The starting design is a 116-residue nanobody (VHH) directed at a protein known as surface antigen, of which the sequence here may be a single domain.

Target sequence: MTNPNLTNTNNQTSRVNIDPNDHWRSSYATRPYYQEASLDTPDLDYDRDFSKAYELGSRARAEHDRNTQFEDVEGNLKESWEELKAESRLKWEQAKQAIKDAWDRI

Starting nanobody: QVQLQESGGGLVQAGGSLRLSCVASGRISSNYADVWFRQAPGKERKFVAAIWDGRTNYAESVKGRFTISRDNAKNTVHLQMNSLKPEDTAVYYCHSFDEDTDEHYWGKGTQVTVSS

The predicted pose of the binder on its target:
């Protein structure tokens, strides 16, 4: 079950499986690439800048078997990122790290 | 079950300071990332500051004005907020997640109001 409400002011615990994007929404700022990206882009925003990268990484993991290495699909993911990034301000190297984080978490 | 309780919010004039505290109870492991978020009226909940494994990150809008710290002996996370601006007005939430079990916990929030 996903976290029923990441903005729920009454939720003091979560013990259920969390949608990967719900996890990243609350933890992305603890990742090393967040600080590096914030030097380039002030006031980074999860929904604008990061959400599509984590979605792409999670989806790509699910579409490939366990033996596929991230490096084997990186080129395809770069092309997918350029199509999906919308208003994201991340450079590819920053987005790649977020994509890989989500890929590795699944 | 981990429970988080924020305190220290209130009304303050622009330029003033507040110190928020988040006391955790029921922690079993010691591998937590602690994060402050804030939510202004009508806005999405936004990241403010994080502390984990001796490291910190800050939203650019608060960098240099806010300081996050942790007292592990008291299971308390603090957010020292200096040079407050009306734009800092929000409900502030502490959040903790256990990096070993992927469990996430939220406090109920504390209101900070900065008057001009």
């Amino acid at each position: 079950m996903t976290n029923p409400n990441l903005t729920n002011t009454n939720n003091q615990t979560s013990r259920v499986n969390i949608d990967p994007n719900d996890h990243w929404r609350s933890s992305y700022a603890t990742r090393p690439y967040y600080q590096e990206a914030s030097l380039d882009t002030p006031d980074l925003d999860y929904d604008r800048d990061f959400s599509k990268a984590y979605e792409l990484g999670s989806r790509a993991r699910a579409e490939h078997d366990r033996n596929t290495q991230f490096e084997d699909v990186e080129g395809n993911l770069k092309e997918s990122w350029e199509e999906l990034k919308a208003e994201s301000r991340l450079k590819w190297e920053q987005a790649k790290q977020a994509i890989k984080d989500a890929w590795d978490r699944i | 079950q981990v429970q988080l309780q924020e305190s220290g919010g209130g009304l303050v004039q622009a330029g003033g300071s507040l110190r928020l505290s988040c006391v955790a109870s029921g922690r079993i492991s010691s591998n937590y990332a602690d994060v402050w978020f804030r939510q202004a009226p009508g806005k999405e909940r936004k990241f403010v500051a994080a502390i984990w494994d001796g490291r910190t990150n800050y939203a650019e809008s608060v960098k240099g004005r806010f300081t996050i710290s942790r007292d592990n002996a008291k299971n308390t996370v603090h957010l020292q907020m200096n040079s407050l601006k009306p734009e800092d007005t929000a409900v502030y939430y502490c959040h903790s997640f256990d990096e070993d079990t992927d469990e996430h916990y939220w406090g109920k929030g504390t209101q900070v109001t900065v008057s001009s």

All structures and binding outcomes described here come from a prediction model, and none has been measured. Residues are numbered sequentially along each chain, without an antibody numbering scheme.

The nanobody meets the target with both loops and framework. In CDR3, H104 hydrogen-bonds to the target's H23 and S26, H95 rests on that same serine, F97 lies against target H23 and S27, and D102 forms a salt bridge with target R105. In CDR2, W52 covers target T30, while N57 hydrogen-bonds to the backbone of target A29 and leans on Y34. From the framework, F37 meets target S26, and F47 meets target Y28, A29 and Y34. Each mutant is made from and compared with the best design so far, called the reference.

What does E103→D do in CDR3? The mutant is level with the reference by the score, so E103 stays. Neither glutamate nor the shorter aspartate keeps up a contact with the target, and the charge is the same, so the interface probably has little to register.

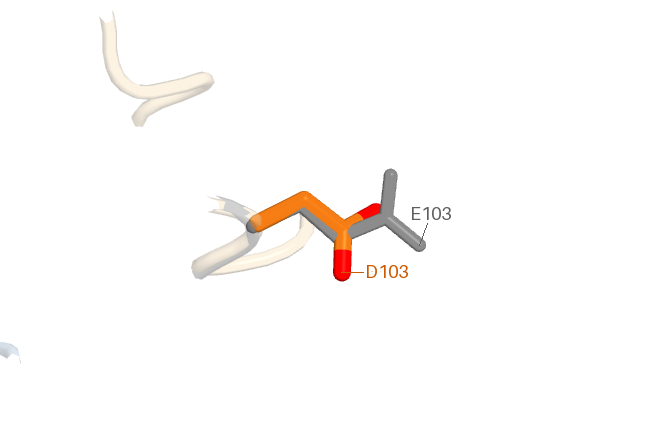
E103→D with the old binder laid onto the new pose, the old side chain gray and the new one orange; target residues, blue in close-ups, are too distant to appear here. Each close-up shows one of several predicted models, with close polar atoms joined by dashes; only those that persist from model to model count as bonds in the text.

How does A33→M fare in CDR1? It is inferior by the score and is dropped. The alanine only grazes target T30, and with methionine the nanobody cannot be placed on the target with confidence. There may be too little room for a long side chain, though no reliable structure confirms this.

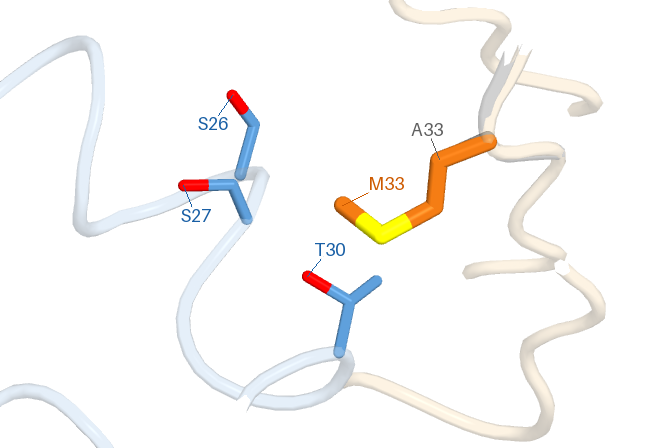
A33→M, with the mutant laid onto the earlier pose beside target S26, S27 and T30.

What follows from F97→Y in CDR3? This mutant is superior by the score and becomes the reference. Phenylalanine lies against target H23 and S27, whereas tyrosine keeps only the H23 contact. The pose shifts, and the binder's W52 gains a hydrogen bond to the backbone of target T30. Tyrosine preserves the aromatic ring while adding a hydroxyl, and the benefit may come partly from the way the nanobody resettles.

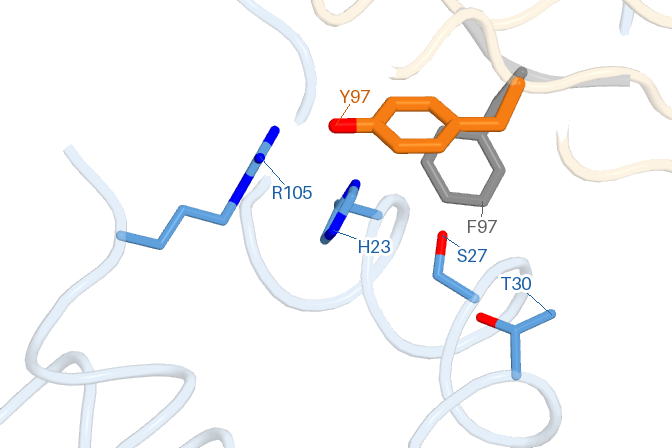
F97→Y with target H23, S27, T30 and R105.

And H104→M, further along CDR3? By the score it is inferior, and H104 is retained. Histidine both rests on target H23 and hydrogen-bonds to H23 and S26. Methionine lies against target D22 and H23 without those bonds, and as the pose moves, the binder's W52 loses its bond to the target backbone. Nonpolar contact seems a poor replacement for the polar ring.

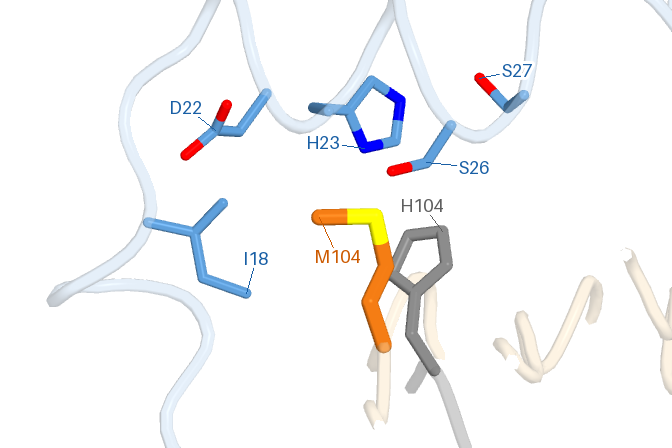
H104→M among target I18, D22, H23, S26 and S27.

Where does I28→L in CDR1 leave the design? The mutant is superior by the score, so L28 joins Y97 in the reference. Neither isoleucine nor leucine has a lasting contact with the target. The pose shifts, perhaps because the differently branched side chain alters the loop, but the contacts do not explain the gain.

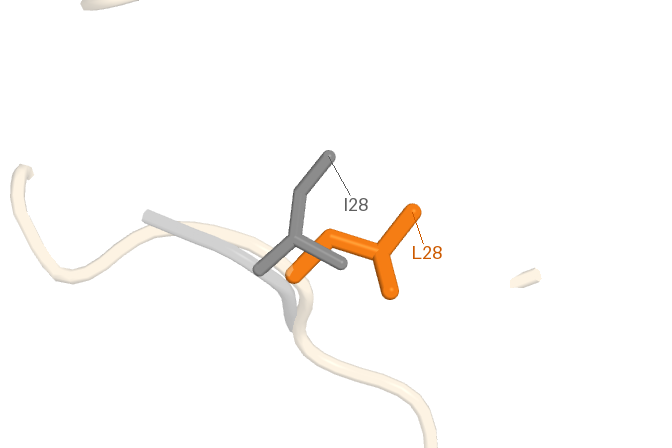
I28→L, with no target residue near enough to be drawn.

What happens with H95→S at the base of CDR3? The result is far inferior by the score, and the substitution is discarded. In the reference, H95 presses against target S26 and hydrogen-bonds to it. The new serine hardly reaches that residue, and the pose changes. Serine can form hydrogen bonds too, but it is probably too short to span this gap.

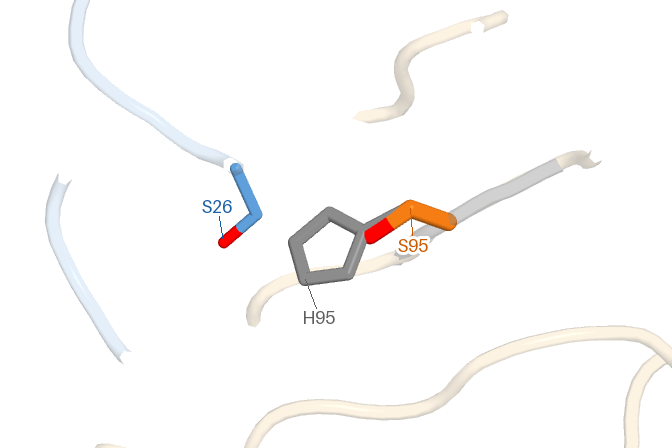
H95→S beside target S26, with the old binder laid onto the new pose.

How does N57→E in CDR2 compare? It is inferior by the score, and by a wide margin, so N57 stays. Glutamate still lies against target Y34, but asparagine's hydrogen bond to the backbone of target A29 is gone. The new side chain is longer and, when charged, cannot donate a hydrogen bond; either property could account for the loss.

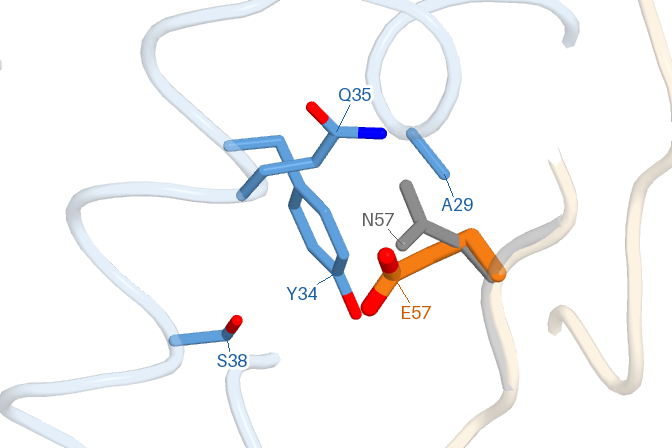
N57→E with target A29, Y34, Q35 and S38, the old binder laid onto the new pose.

What comes of W52→H, also in CDR2? The mutant is far superior by the score, and the reference now carries L28, H52 and Y97. Tryptophan covers target T30 and bonds to its backbone, while histidine only brushes target T30 and R31. In the shifted pose, however, the binder's A33 and A50 settle against T30, and its R55 takes up a hydrogen bond to that residue's backbone. The smaller ring plausibly lets these neighbors approach, outweighing the contacts it gives up.

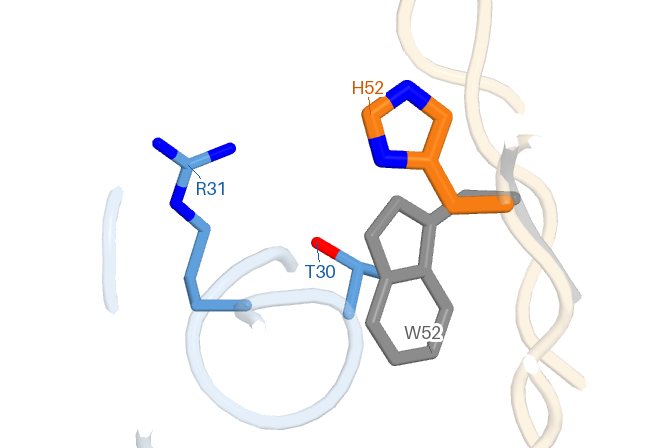
W52→H near target T30 and R31, with the old binder laid onto the new pose.

What is the effect of D102→G in CDR3? By the score this mutant is far inferior, and it is set aside. In the current reference, D102 lies against target R15 and forms salt bridges with target R15 and R105. Glycine holds no steady contact, the pose moves, and the binder's R55 loses its bond to target T30. Removing the acid from between the arginines is the likely cost, and a more flexible loop may add to it.

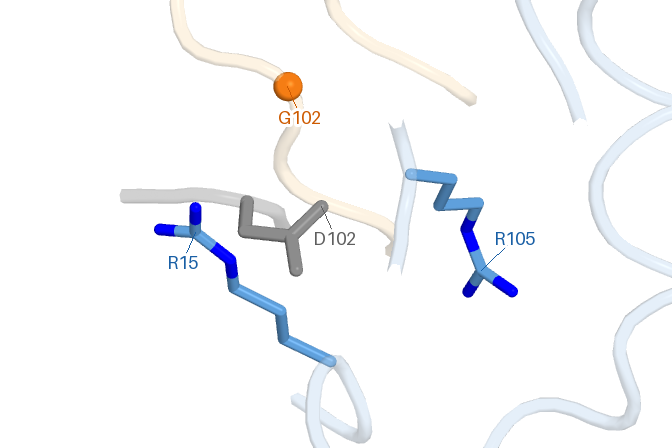
D102→G with target R15 and R105.

How does the design respond to Y97→T in CDR3? It is inferior by the score, so tyrosine remains. By this stage Y97 both rests on target H23 and hydrogen-bonds to target R105. Threonine makes only glancing contact with target H23 and S27, in an altered pose. It also has a hydroxyl, but apparently lacks the reach and broad surface that the ring supplies.

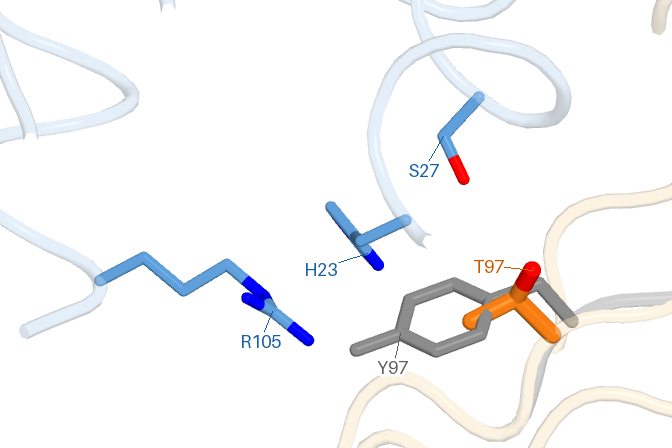
Y97→T with target H23, S27 and R105.

What about Y97→R at the same position? Arginine is far inferior by the score and is not kept. Where tyrosine engages target H23 and R105, this mutant yields no dependable pose from which to read contacts. A positive charge near target R105 could be repelled, which would add to the cost of losing the ring.

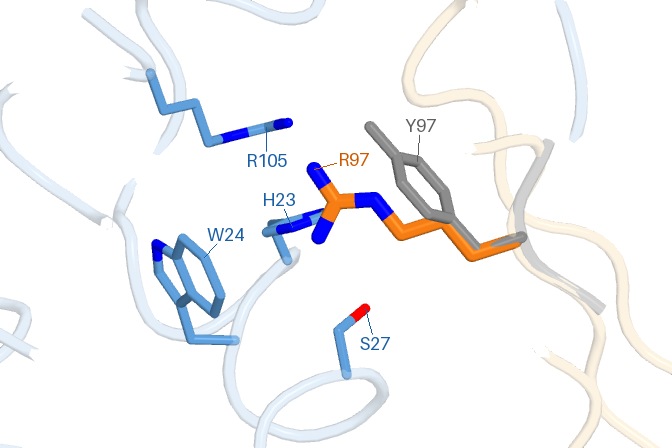
Y97→R, with the mutant laid onto the earlier pose near target H23, W24, S27 and R105.

How does N57→K turn out in CDR2? The mutant is far inferior by the score, leaving the reference unchanged. Asparagine bonds to the backbone of target A29 and now lies against both Y34 and Q35 of the target; with lysine, the nanobody's placement is uncertain. Since glutamate also fares badly, length looks a likelier problem than the sign of the charge, although any charge may be unwelcome here.

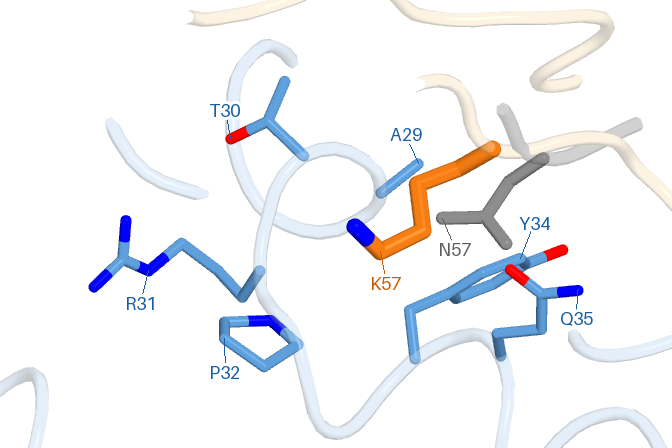
N57→K with target A29, T30, R31, P32, Y34 and Q35.

What does A50→G do in CDR2? Glycine is inferior by the score, and alanine is retained. A50 sits against target T30, which glycine scarcely touches. The alanine methyl group appears to fill a small space beside the threonine, and it may also keep the binder's backbone steadier.

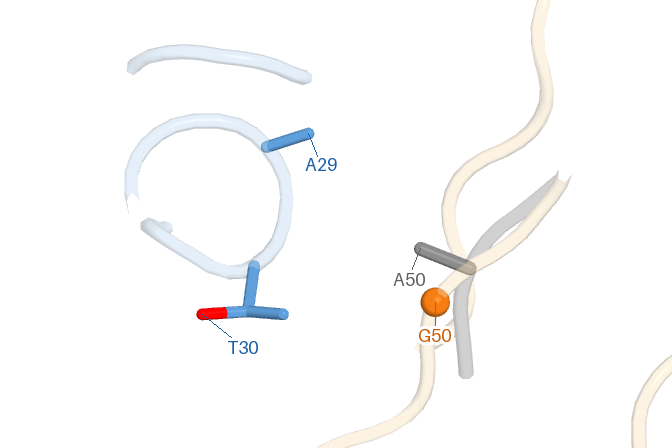
A50→G beside target A29 and T30.

And T56→A, in the same loop? The two designs are about equal by the score, so T56 stays. Threonine and alanine alike only skim target Q35. The position seems to lie at the rim of the interface, where trimming the side chain costs little.

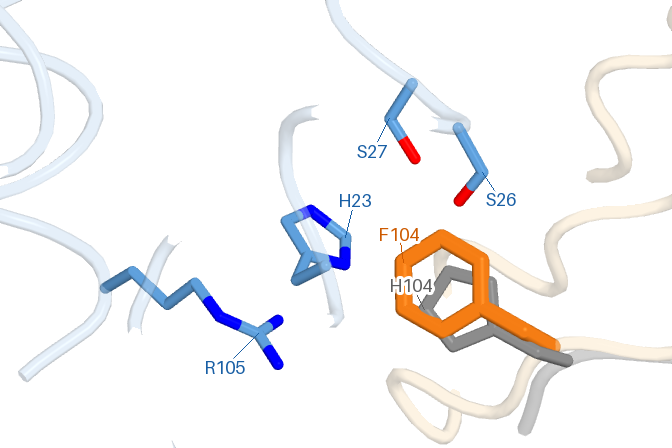
T56→A, with no target residue within drawing distance.

Where does N57→S in CDR2 stand? It is on a par with the reference by the score and is not carried forward. Serine keeps the hydrogen bond to the backbone of target A29 and the contact with target Y34. The contact with target Q35 goes, while the binder's A50 gains one with target A29. Set beside glutamate and lysine, this suggests that the site suits a short, neutral side chain able to make the backbone bond.

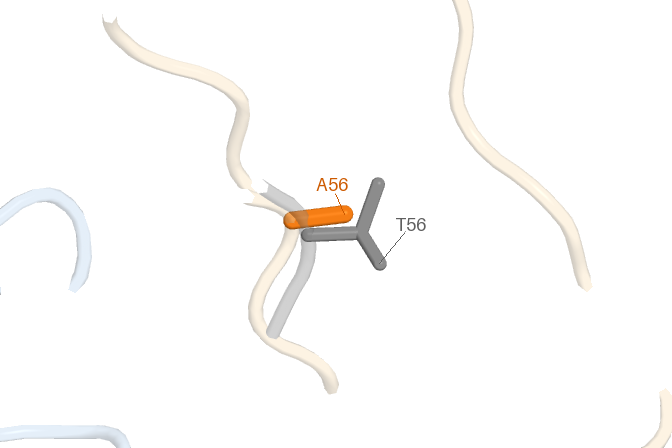

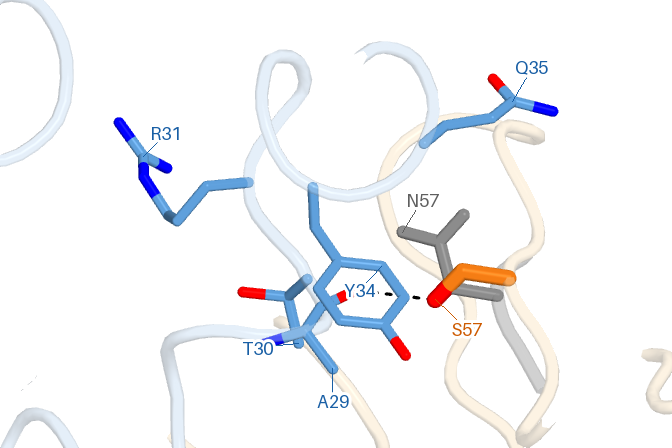

N57→S with target A29, T30, R31, Y34 and Q35.

What results from D102→Y in CDR3? By the score the mutant is inferior, and D102 is kept. Tyrosine still lies against target R15, but the salt bridges to target R15 and R105 are lost. The setback is smaller than with glycine, which suggests that contact with R15 has some value and that the negative charge adds to it.

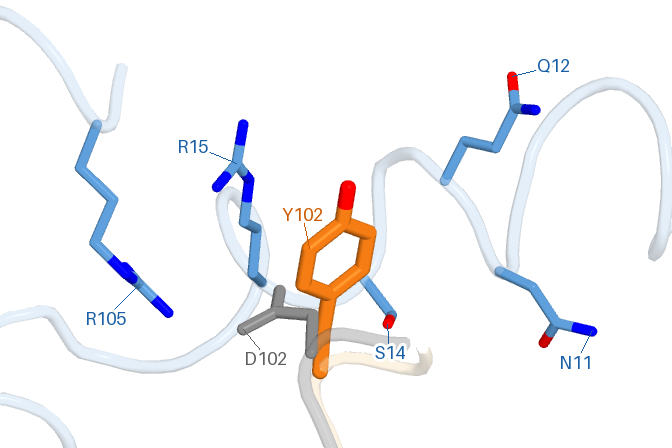
D102→Y with target N11, Q12, S14, R15 and R105.

Which design is best overall? It is the nanobody carrying I28→L, W52→H and F97→Y, which is far superior to the starting design by the score and has a confidently predicted interface.

Final nanobody: QVQLQESGGGLVQAGGSLRLSCVASGRLSSNYADVWFRQAPGKERKFVAAIHDGRTNYAESVKGRFTISRDNAKNTVHLQMNSLKPEDTAVYYCHSYDEDTDEHYWGKGTQVTVSS

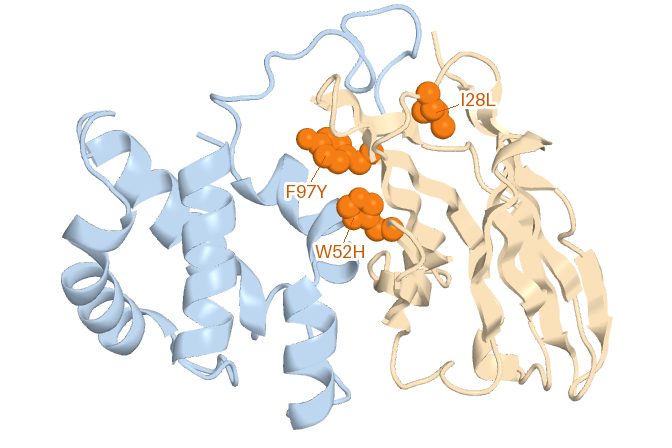
The whole final complex, with the target pale blue, the binder pale orange and the side chains that differ from the start as orange spheres.

What does this target want from a binder? In CDR3, the predictions favor rings with polar groups around target H23 and S26: H95 against the serine, H104 hydrogen-bonded to both, and Y97 resting on H23 while reaching target R105. They also favor an acid at binder position 102, paired with target R15 and R105.

Around target A29 and T30, the predictions favor compact side chains. Binder position 57 takes asparagine or serine for the backbone hydrogen bond, and alanines at 33 and 50 fit against the threonine. Histidine is preferred to tryptophan at 52, apparently because it lets those alanines and the binder's R55 close in. Leucine is preferred to isoleucine at 28 for reasons the contacts do not reveal. The binder's framework residues F37, F47, E60 and W106 also touch the target, and its E99 pairs with target R31, but no mutant tests their importance.

On the binder, the predictions argue against long, charged side chains at 57, methionine at 33 or 104, serine at 95, glycine at 50, and giving up the ring at 97 or the charge at 102. The small changes tried at 56 and 103 make little predicted difference.